The binder covered a surface of the Sporocytophaga response regulator rcp1 made up of one helix face and the loops and strand ends beside it. The helix presented two isoleucines, a tyrosine and a pair of arginines, while a cluster of aspartates and a proline-containing loop lay nearby. The binder was a helical miniprotein of 83 residues.

Target sequence: MPEKKFNKVLLVDDDKINNYINLRLIRRIGLSEEIIVTNNGQEAITYLKKCDKNELPTLILLDINMPVMDGFEFLEEYEKLKVNTVERPMIVVLTTSTNTNDIKKVESSPIAAGYINKPLTEENLLGFIRRNASVV

Starting binder sequence: QSKEAMFEKQKRSLKDLYRQSRQLFVEVLGEILGDPELVSVALDVFKEMGIDEKELERDAKKYAKDEEIARKIMEIYREAMNQ

In silico complex, binder last:
């Protein structure tokens, strides 16, 4: 029952077509009723700084290769925000990379839940969520 | 340039979508009709992939939100192939 799992999803991707694809996928699954789209890491950070604590996204889909602020820079800036919430967001990195350095960076991040190789599908997204919902 | 790199990235995304799901491909085409830059991406995708007209027309009739959107998709396709 994924329908009420996430109050708000934040999409962070400079590819407008990919944002449309992911938006429609999330809607089809019924994963969230509110989806915020941003086109680079800086826009996403700016949005997050303006959010009230009760309005923060609980799922963030984050592309790595973006201009202005890439996905790794976003993770660093997010960590500096020191968001004090009861529920921490699930931050999922989306990548086409098989580069072991990129993978190691994601795995070493204290705040990224992990990565999914693009293209995003219902199966890989729900599978990821299920694996990472088993906390403690 | 940055704009050219983004155009190629968006083209790749749309090509991959076509290979993955004809339904999502048509749905996304419907969303981008109001954006001339993204329509330009779709024009190139139609030409470069050699998408069959009759196949696309059936997909558009089946998956587009309404008949007007299906017609606009086919108008763009025919424009691309007329070049």
């Amino acid at each position: 029952m994924p329908e009420k799992k996430f109050n708000k999803v934040l999409l962070v991707d400079d590819d407008k077509i990919n944002n449309y694809i992911n938006l429609r996928l999330i809607r089809r699954i019924g994963l969230s009723e509110e989806i915020i789209v941003t086109n680079n890491g800086q826009e996403a950070i700016t949005y997050l700084k303006k959010c009230d604590k009760n309005e923060l996204p609980t799922l963030i889909l984050l592309d790595i290769n973006m201009p202005v602020m890439d996905g790794f820079e976003f993770l660093e800036e997010y960590e500096k925000l020191k968001v004090n919430t009861v529920e921490r967001p699930m931050i999922v990195v989306l990548t086409t990379s098989t580069n072991t350095n990129d993978i190691k960076k994601v795995e070493s991040s204290p705040i990224a839940a992990g990565y999914i190789n693009k293209p995003l599908t219902e199966e890989n997204l729900l599978g990821f969520i299920r694996r990472n919902a088993s906390v403690v | 340039q940055s704009k050219e790199a983004m155009f190629e990235k968006q083209k790749r995304s749309l090509k991959d979508l076509y290979r993955q799901s004809r339904q999502l491909f048509v749905e996304v085409l419907g969303e981008i009709l109001g954006d001339p830059e993204l329509v330009s991406v779709a024009l190139d995708v139609f030409k470069e992939m050699g998408i069959d007209e009759k196949e696309l027309e059936r997909d558009a009739k089946k998956y587009a939100k309404d008949e007007e959107i299906a017609r606009k998709i086919m108008e763009i396709y025919r424009e691309a192939m007329n070049q």

All structures and changes in binding described here were predicted by computation, and none was observed in an experiment. Each step made one or two substitutions in the parent sequence, meaning the best design up to that point. Residues of rcp1 are marked "target", and all others belong to the binder.

## Step 1: L24T and L38V

Together, L24T and L38V left predicted affinity about the same. In helix 2, L24 had rested against target R28, and the smaller, polar threonine hydrogen-bonded to it instead. In helix 3, V38 kept the leucine's contact with target I17 and added target K16. Elsewhere, D35 gained a hydrogen bond to target Y20, while E31 lost its salt bridge to target R24. Gains and losses may have cancelled, and neither substitution was kept.

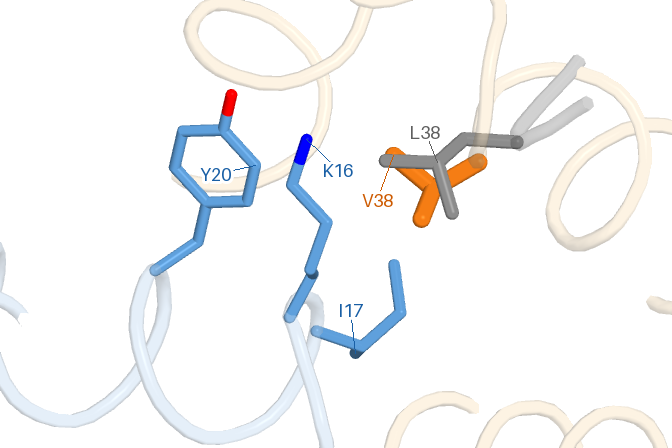
L38V is shown with the old side chain in gray, the new one in orange, and target K16, I17 and Y20 in blue. These views use one predicted model apiece and draw its polar contacts as dashes; the discussion ignores those that don't recur across predictions.

## Step 2: M6H

Predicted affinity held steady with M6H. The methionine in helix 1 had lain against target D14, and histidine preserved that contact while adding a hydrogen bond. An exposed hydrogen bond often earns little because it replaces bonds to water, which may have been the case here. M6 stayed.

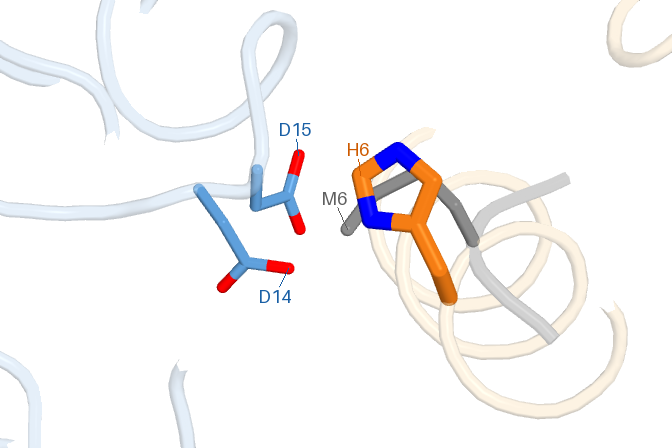
M6H is shown beside target D14 and D15.

## Step 3: Q20L

Q20L made no appreciable difference to predicted affinity. At the end of helix 1, glutamine had touched target P119, and leucine reached both target P119 and T121. This loop seemed to accept a polar or a nonpolar neighbor about equally, and the parent sequence was unchanged.

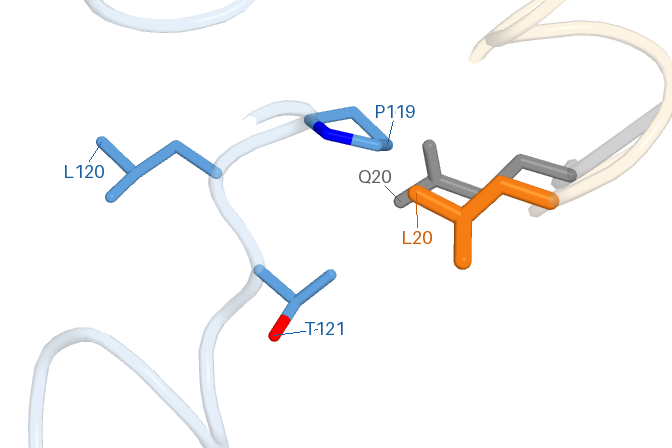
Q20L is shown with target P119, L120 and T121.

## Step 4: L24V

With L24V, predicted affinity was essentially unchanged. The shorter valine gave up the leucine's contact with target R28 and found no lasting partner, suggesting that this particular contact contributed little. The substitution was not retained.

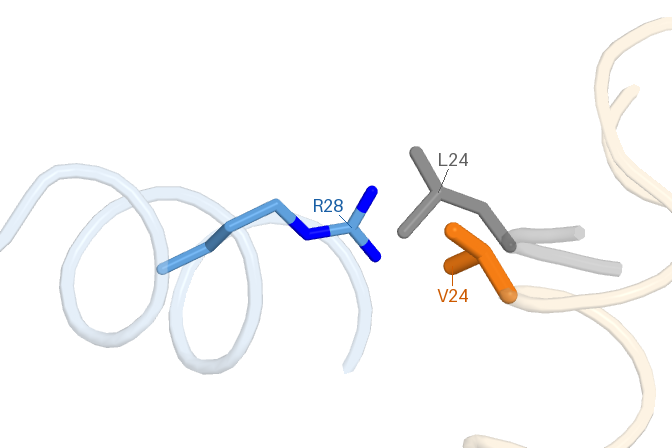
L24V is shown near target R28.

## Step 5: Q10L

Q10L decreased predicted affinity. Both glutamine and leucine at this helix 1 position lay against target D15 and I17, but K9 no longer touched target D15, and L38 lost target I17. Leucine may have been a poorer neighbor for the charged aspartate, or shifted the surrounding side chains, although its own contacts offered no clear explanation. Q10 was kept.

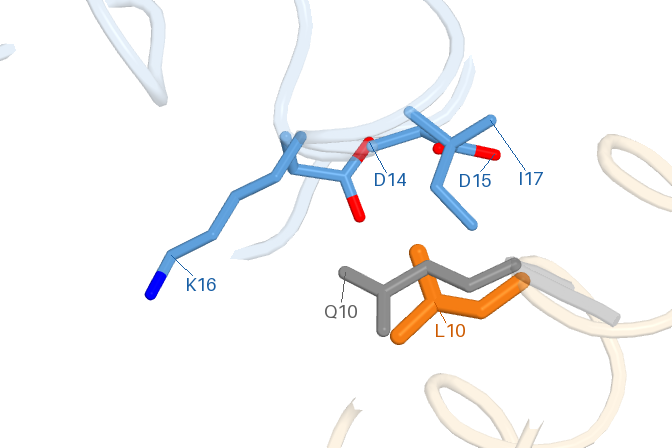
Q10L is shown among target D14, D15, K16 and I17.

## Step 6: Q20L and S21D

Predicted affinity increased when Q20L was combined with S21D. L20 sat against target P119, as the glutamine had. S21, in the loop between helices 1 and 2, had lacked a stable partner, whereas aspartate formed a salt bridge with target R28. D16 also gained contact with target P119, and L24 moved from target R28 to target R24.

Because Q20L alone had been neutral in the same background, the new charge pair was the likelier source of the gain, though it could have depended on the leucine. Both substitutions entered the parent sequence.

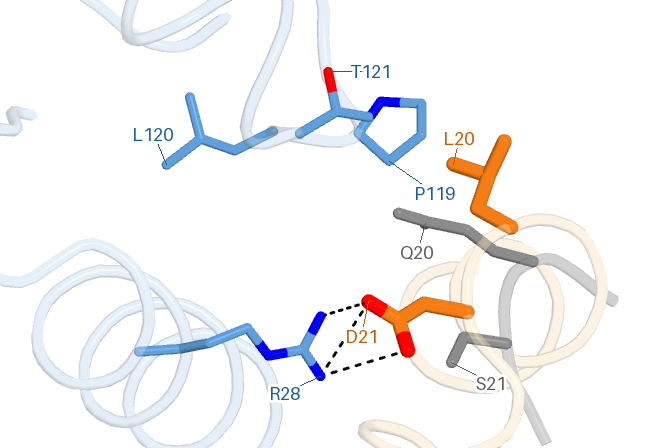
Q20L and S21D are shown with target R28, P119, L120 and T121.

## Step 7: L17G

L17G increased predicted affinity and was carried forward. This helix 1 leucine had pressed against target I21, which glycine only grazed. With the side chain gone, L24 reached target I21, and S13 gained contact with target I17 and N18. Glycine usually costs a helix some stability, so a plausible reading is that removing bulk let the neighbors settle closer to the target and more than repaid that cost.

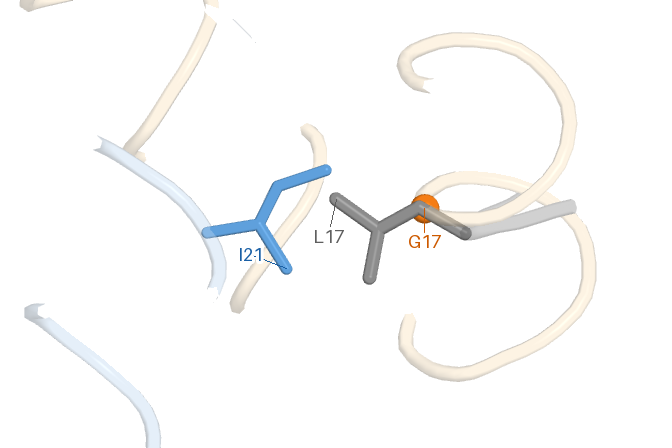
L17G is shown opposite target I21.

## Step 8: K9L

A decrease in predicted affinity followed K9L. From helix 1, the lysine had formed salt bridges with target D13, D14 and D63 and a hydrogen bond to the backbone of target N65. Leucine retained only the contact with target D15. It also removed a positive charge close to target K118, but that relief apparently mattered less than pairing with the acidic cluster. K9 remained.

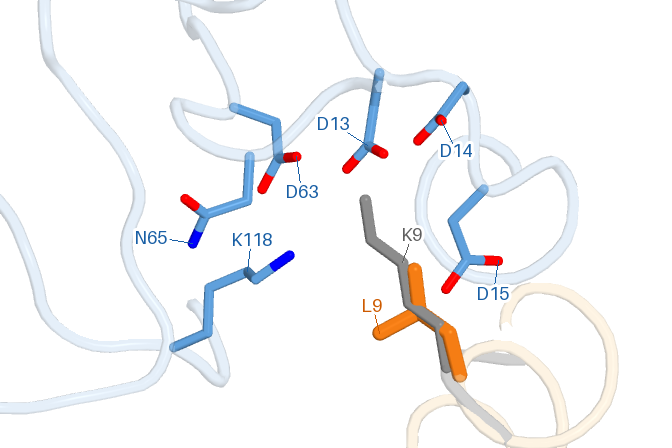
K9L is shown with target D13, D14, D15, D63, N65 and K118.

## Step 9: S13K and L43M

The pair S13K and L43M decreased predicted affinity sharply. S13, in helix 1, had hydrogen-bonded to target D15 while fitting against target I17 and N18. Lysine made a salt bridge with target D15 but came near the positive target K118, and K9 lost its links to target D14, D63 and N65. Position 43, in helix 3, had no consistent target contact before or after. The long lysine may have disrupted K9, although an indirect effect of L43M could not be excluded. Both were discarded.

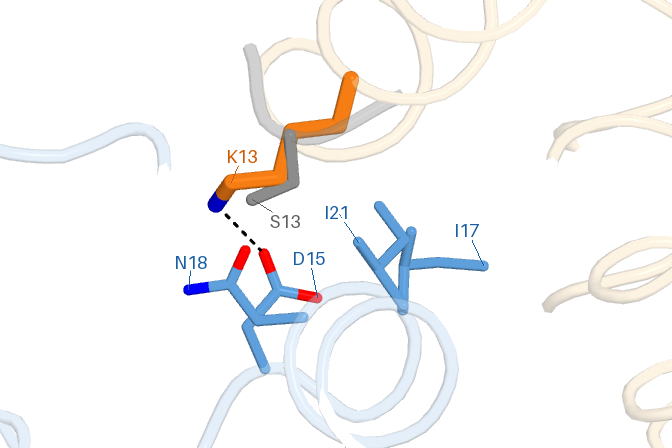
S13K is shown with target D15, I17, N18 and I21.

## Step 10: D21F and V41L

Predicted affinity decreased greatly with D21F and V41L, and neither was kept. Phenylalanine lay against target R28 but could not replace the aspartate's salt bridge, and E27 lost its own bridge to that arginine. In helix 3, L41 touched target I17 just as valine had, while L38 lost target K16. Leaving the arginine without these acidic partners was a plausible cause, though the two substitutions were not tested separately.

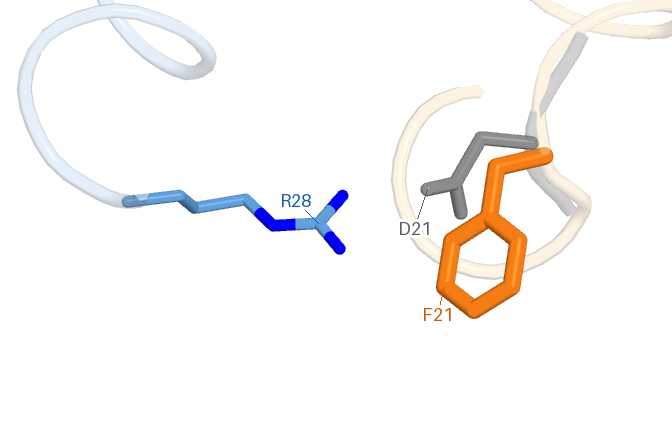
D21F is shown next to target R28.

## Step 11: E27W

E27W left predicted affinity roughly where it was. The helix 2 glutamate had formed salt bridges with target R24 and R28, whereas tryptophan lay against target Y20 and R24. L24 also exchanged target I21 for target R28. The broad aromatic ring may have made up for the lost charge pairs, but with no net gain the parent sequence kept E27.

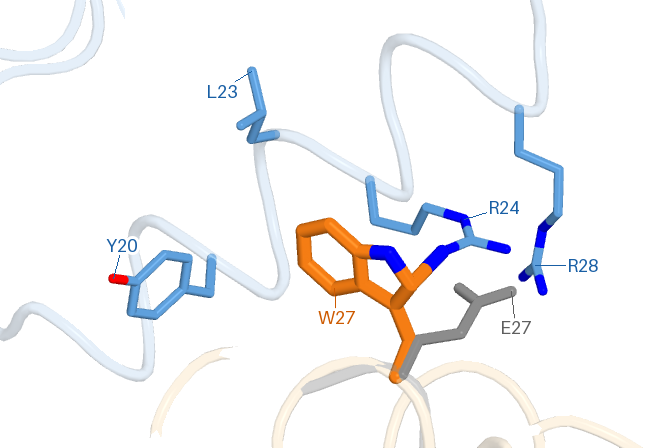
E27W is shown with target Y20, L23, R24 and R28.

## Step 12: S13E

S13E caused a large decrease in predicted affinity. The serine's hydrogen bond to target D15 and its contacts with target I17 and N18 gave way to a negative charge beside that aspartate. K9 also lost its salt bridges with target D14 and D63, although it gained one with target D15. Long side chains of either charge at position 13 had now coincided with a disturbed K9, suggesting a problem of size as well as repulsion. S13 stayed.

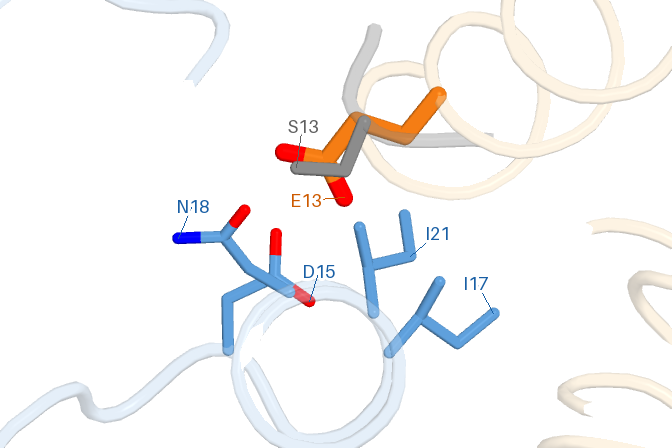
S13E is shown beside target D15, I17, N18 and I21.

## Step 13: Q10F and L24I

No clear change in predicted affinity came from Q10F with L24I. Phenylalanine kept the glutamine's contact with target I17 and added target D15. Isoleucine kept target I21 and R24 and added target L25, while V41 lost target I17. Touching additional residues evidently did not guarantee a benefit, and neither substitution was adopted. The result also cautioned against reading step 5 as a ban on nonpolar residues at position 10.

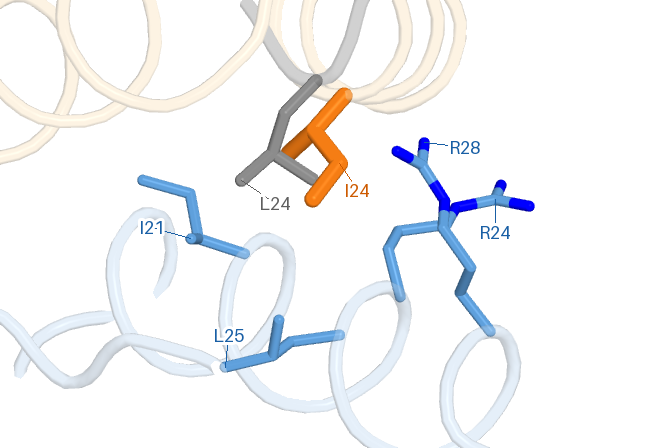
L24I is shown with target I21, R24, L25 and R28.

## Step 14: M6Y and S13G

Combining M6Y with S13G decreased predicted affinity steeply. Tyrosine maintained the methionine's contact with target D14 and hydrogen-bonded to its backbone. Glycine lost the serine's hydrogen bond to target D15 and only brushed target I17 and I21. Since position 6 had tolerated histidine, loss of the serine was the more natural suspect, but this step did not isolate it. Both substitutions were dropped.

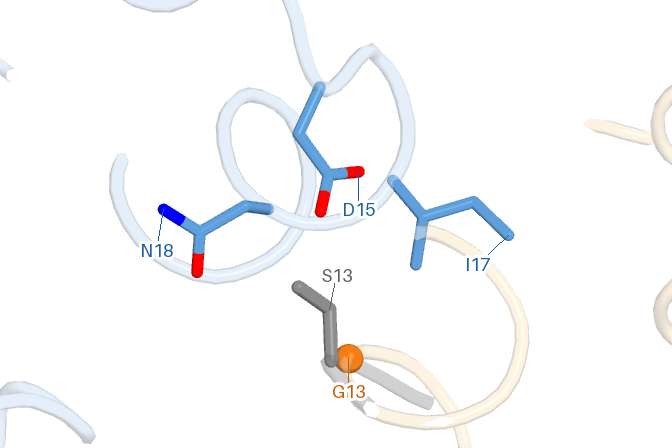
S13G is shown near target D15, I17 and N18.

## Step 15: V28L

V28L brought an increase in predicted affinity and joined the parent sequence. In helix 2, valine had touched target Y20 and I21, and the longer leucine extended to target I17 as well. Around it, D21 gained a salt bridge with target R24, L24 reached target Y20, and E27 hydrogen-bonded to that tyrosine. Fuller coverage of the hydrophobic helix face probably helped outweigh the losses, which included salt bridges from E27 to target R28 and from E31 to target R24.

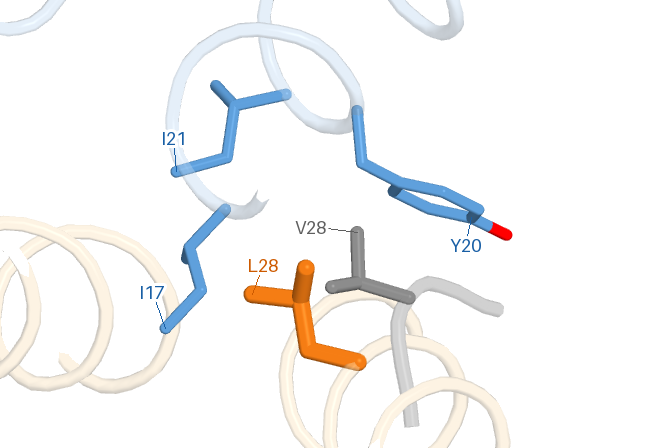
V28L is shown against target I17, Y20 and I21.

## Step 16: L24D

Predicted affinity decreased markedly with L24D. Leucine had nestled against target Y20, I21 and R24. Aspartate instead formed salt bridges with target R24 and R28, while D21 lost its bridge to target R24 and E27 lost its hold on target Y20. Threonine, valine and isoleucine had been tolerated in earlier backgrounds, so the likely trouble was a charge placed beside the hydrophobic patch and between two existing acids. L24 was retained.

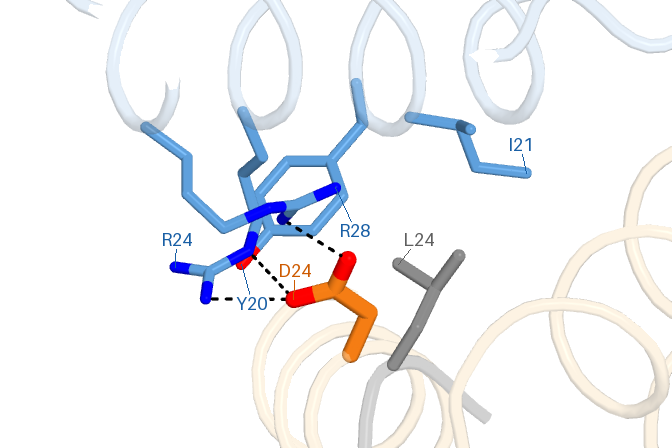
L24D is shown with target Y20, I21, R24 and R28.

## Step 17: Q23E and I69T

Q23E and I69T together left predicted affinity about level. In helix 2, Q23 had scarcely reached target R24, whereas glutamate formed salt bridges with target R24 and R28. Position 69, in helix 5, made no persistent target contact with either side chain. D21 already paired with both arginines, so another acid may have had little to add. Neither substitution was carried forward.

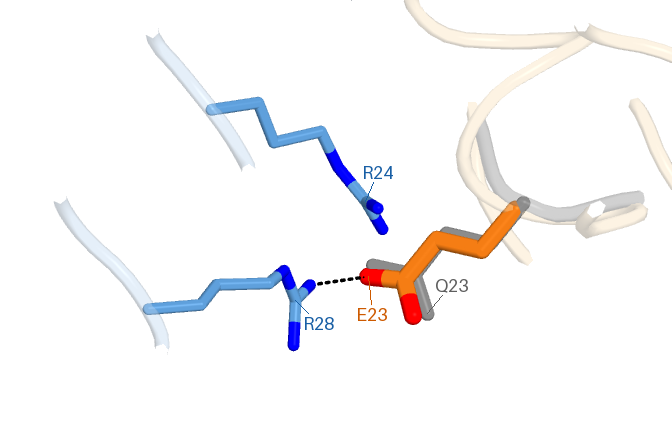
Q23E is shown beside target R24 and R28.

## The resulting design

The best design carried L17G, Q20L, S21D and V28L. Its predicted affinity was much higher than that of the starting binder, and its interface was modelled with confidence.

Final binder sequence: QSKEAMFEKQKRSLKDGYRLDRQLFVELLGEILGDPELVSVALDVFKEMGIDEKELERDAKKYAKDEEIARKIMEIYREAMNQ

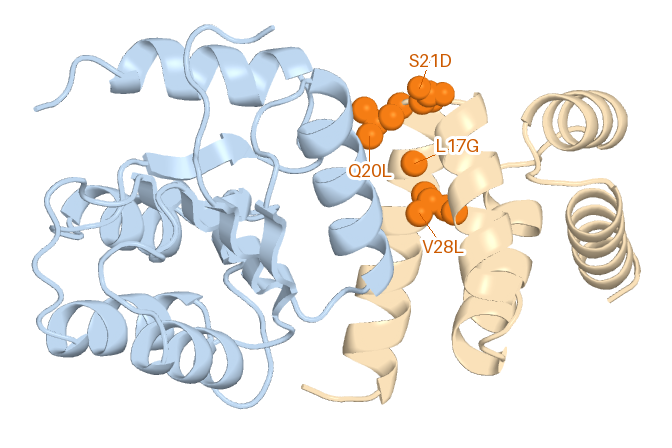
The whole final complex is shown with the target in pale blue, the binder in pale orange, and side chains that differ from the start as orange spheres.

## What this target wanted from a binder

At the acidic cluster, the predictions favored a positive side chain at position 9, where lysine reached target D13, D14 and D63. They also favored a small hydrogen-bonding residue at position 13, where serine met target D15. Every design that replaced this serine fared far worse.

Along target I17, Y20 and I21, they favored leucine at position 28, an uncharged residue such as leucine at position 24, and glycine over leucine at position 17. For target R24 and R28, they favored aspartate at position 21, while positions 20, 23 and 27 were more permissive.

The changes to avoid were removing the charge at position 9 or, probably, 21, lengthening residue 13, and placing leucine at position 10 or aspartate at position 24. A new salt bridge appeared useful where it met an unpaired target charge and left the neighboring interactions largely intact.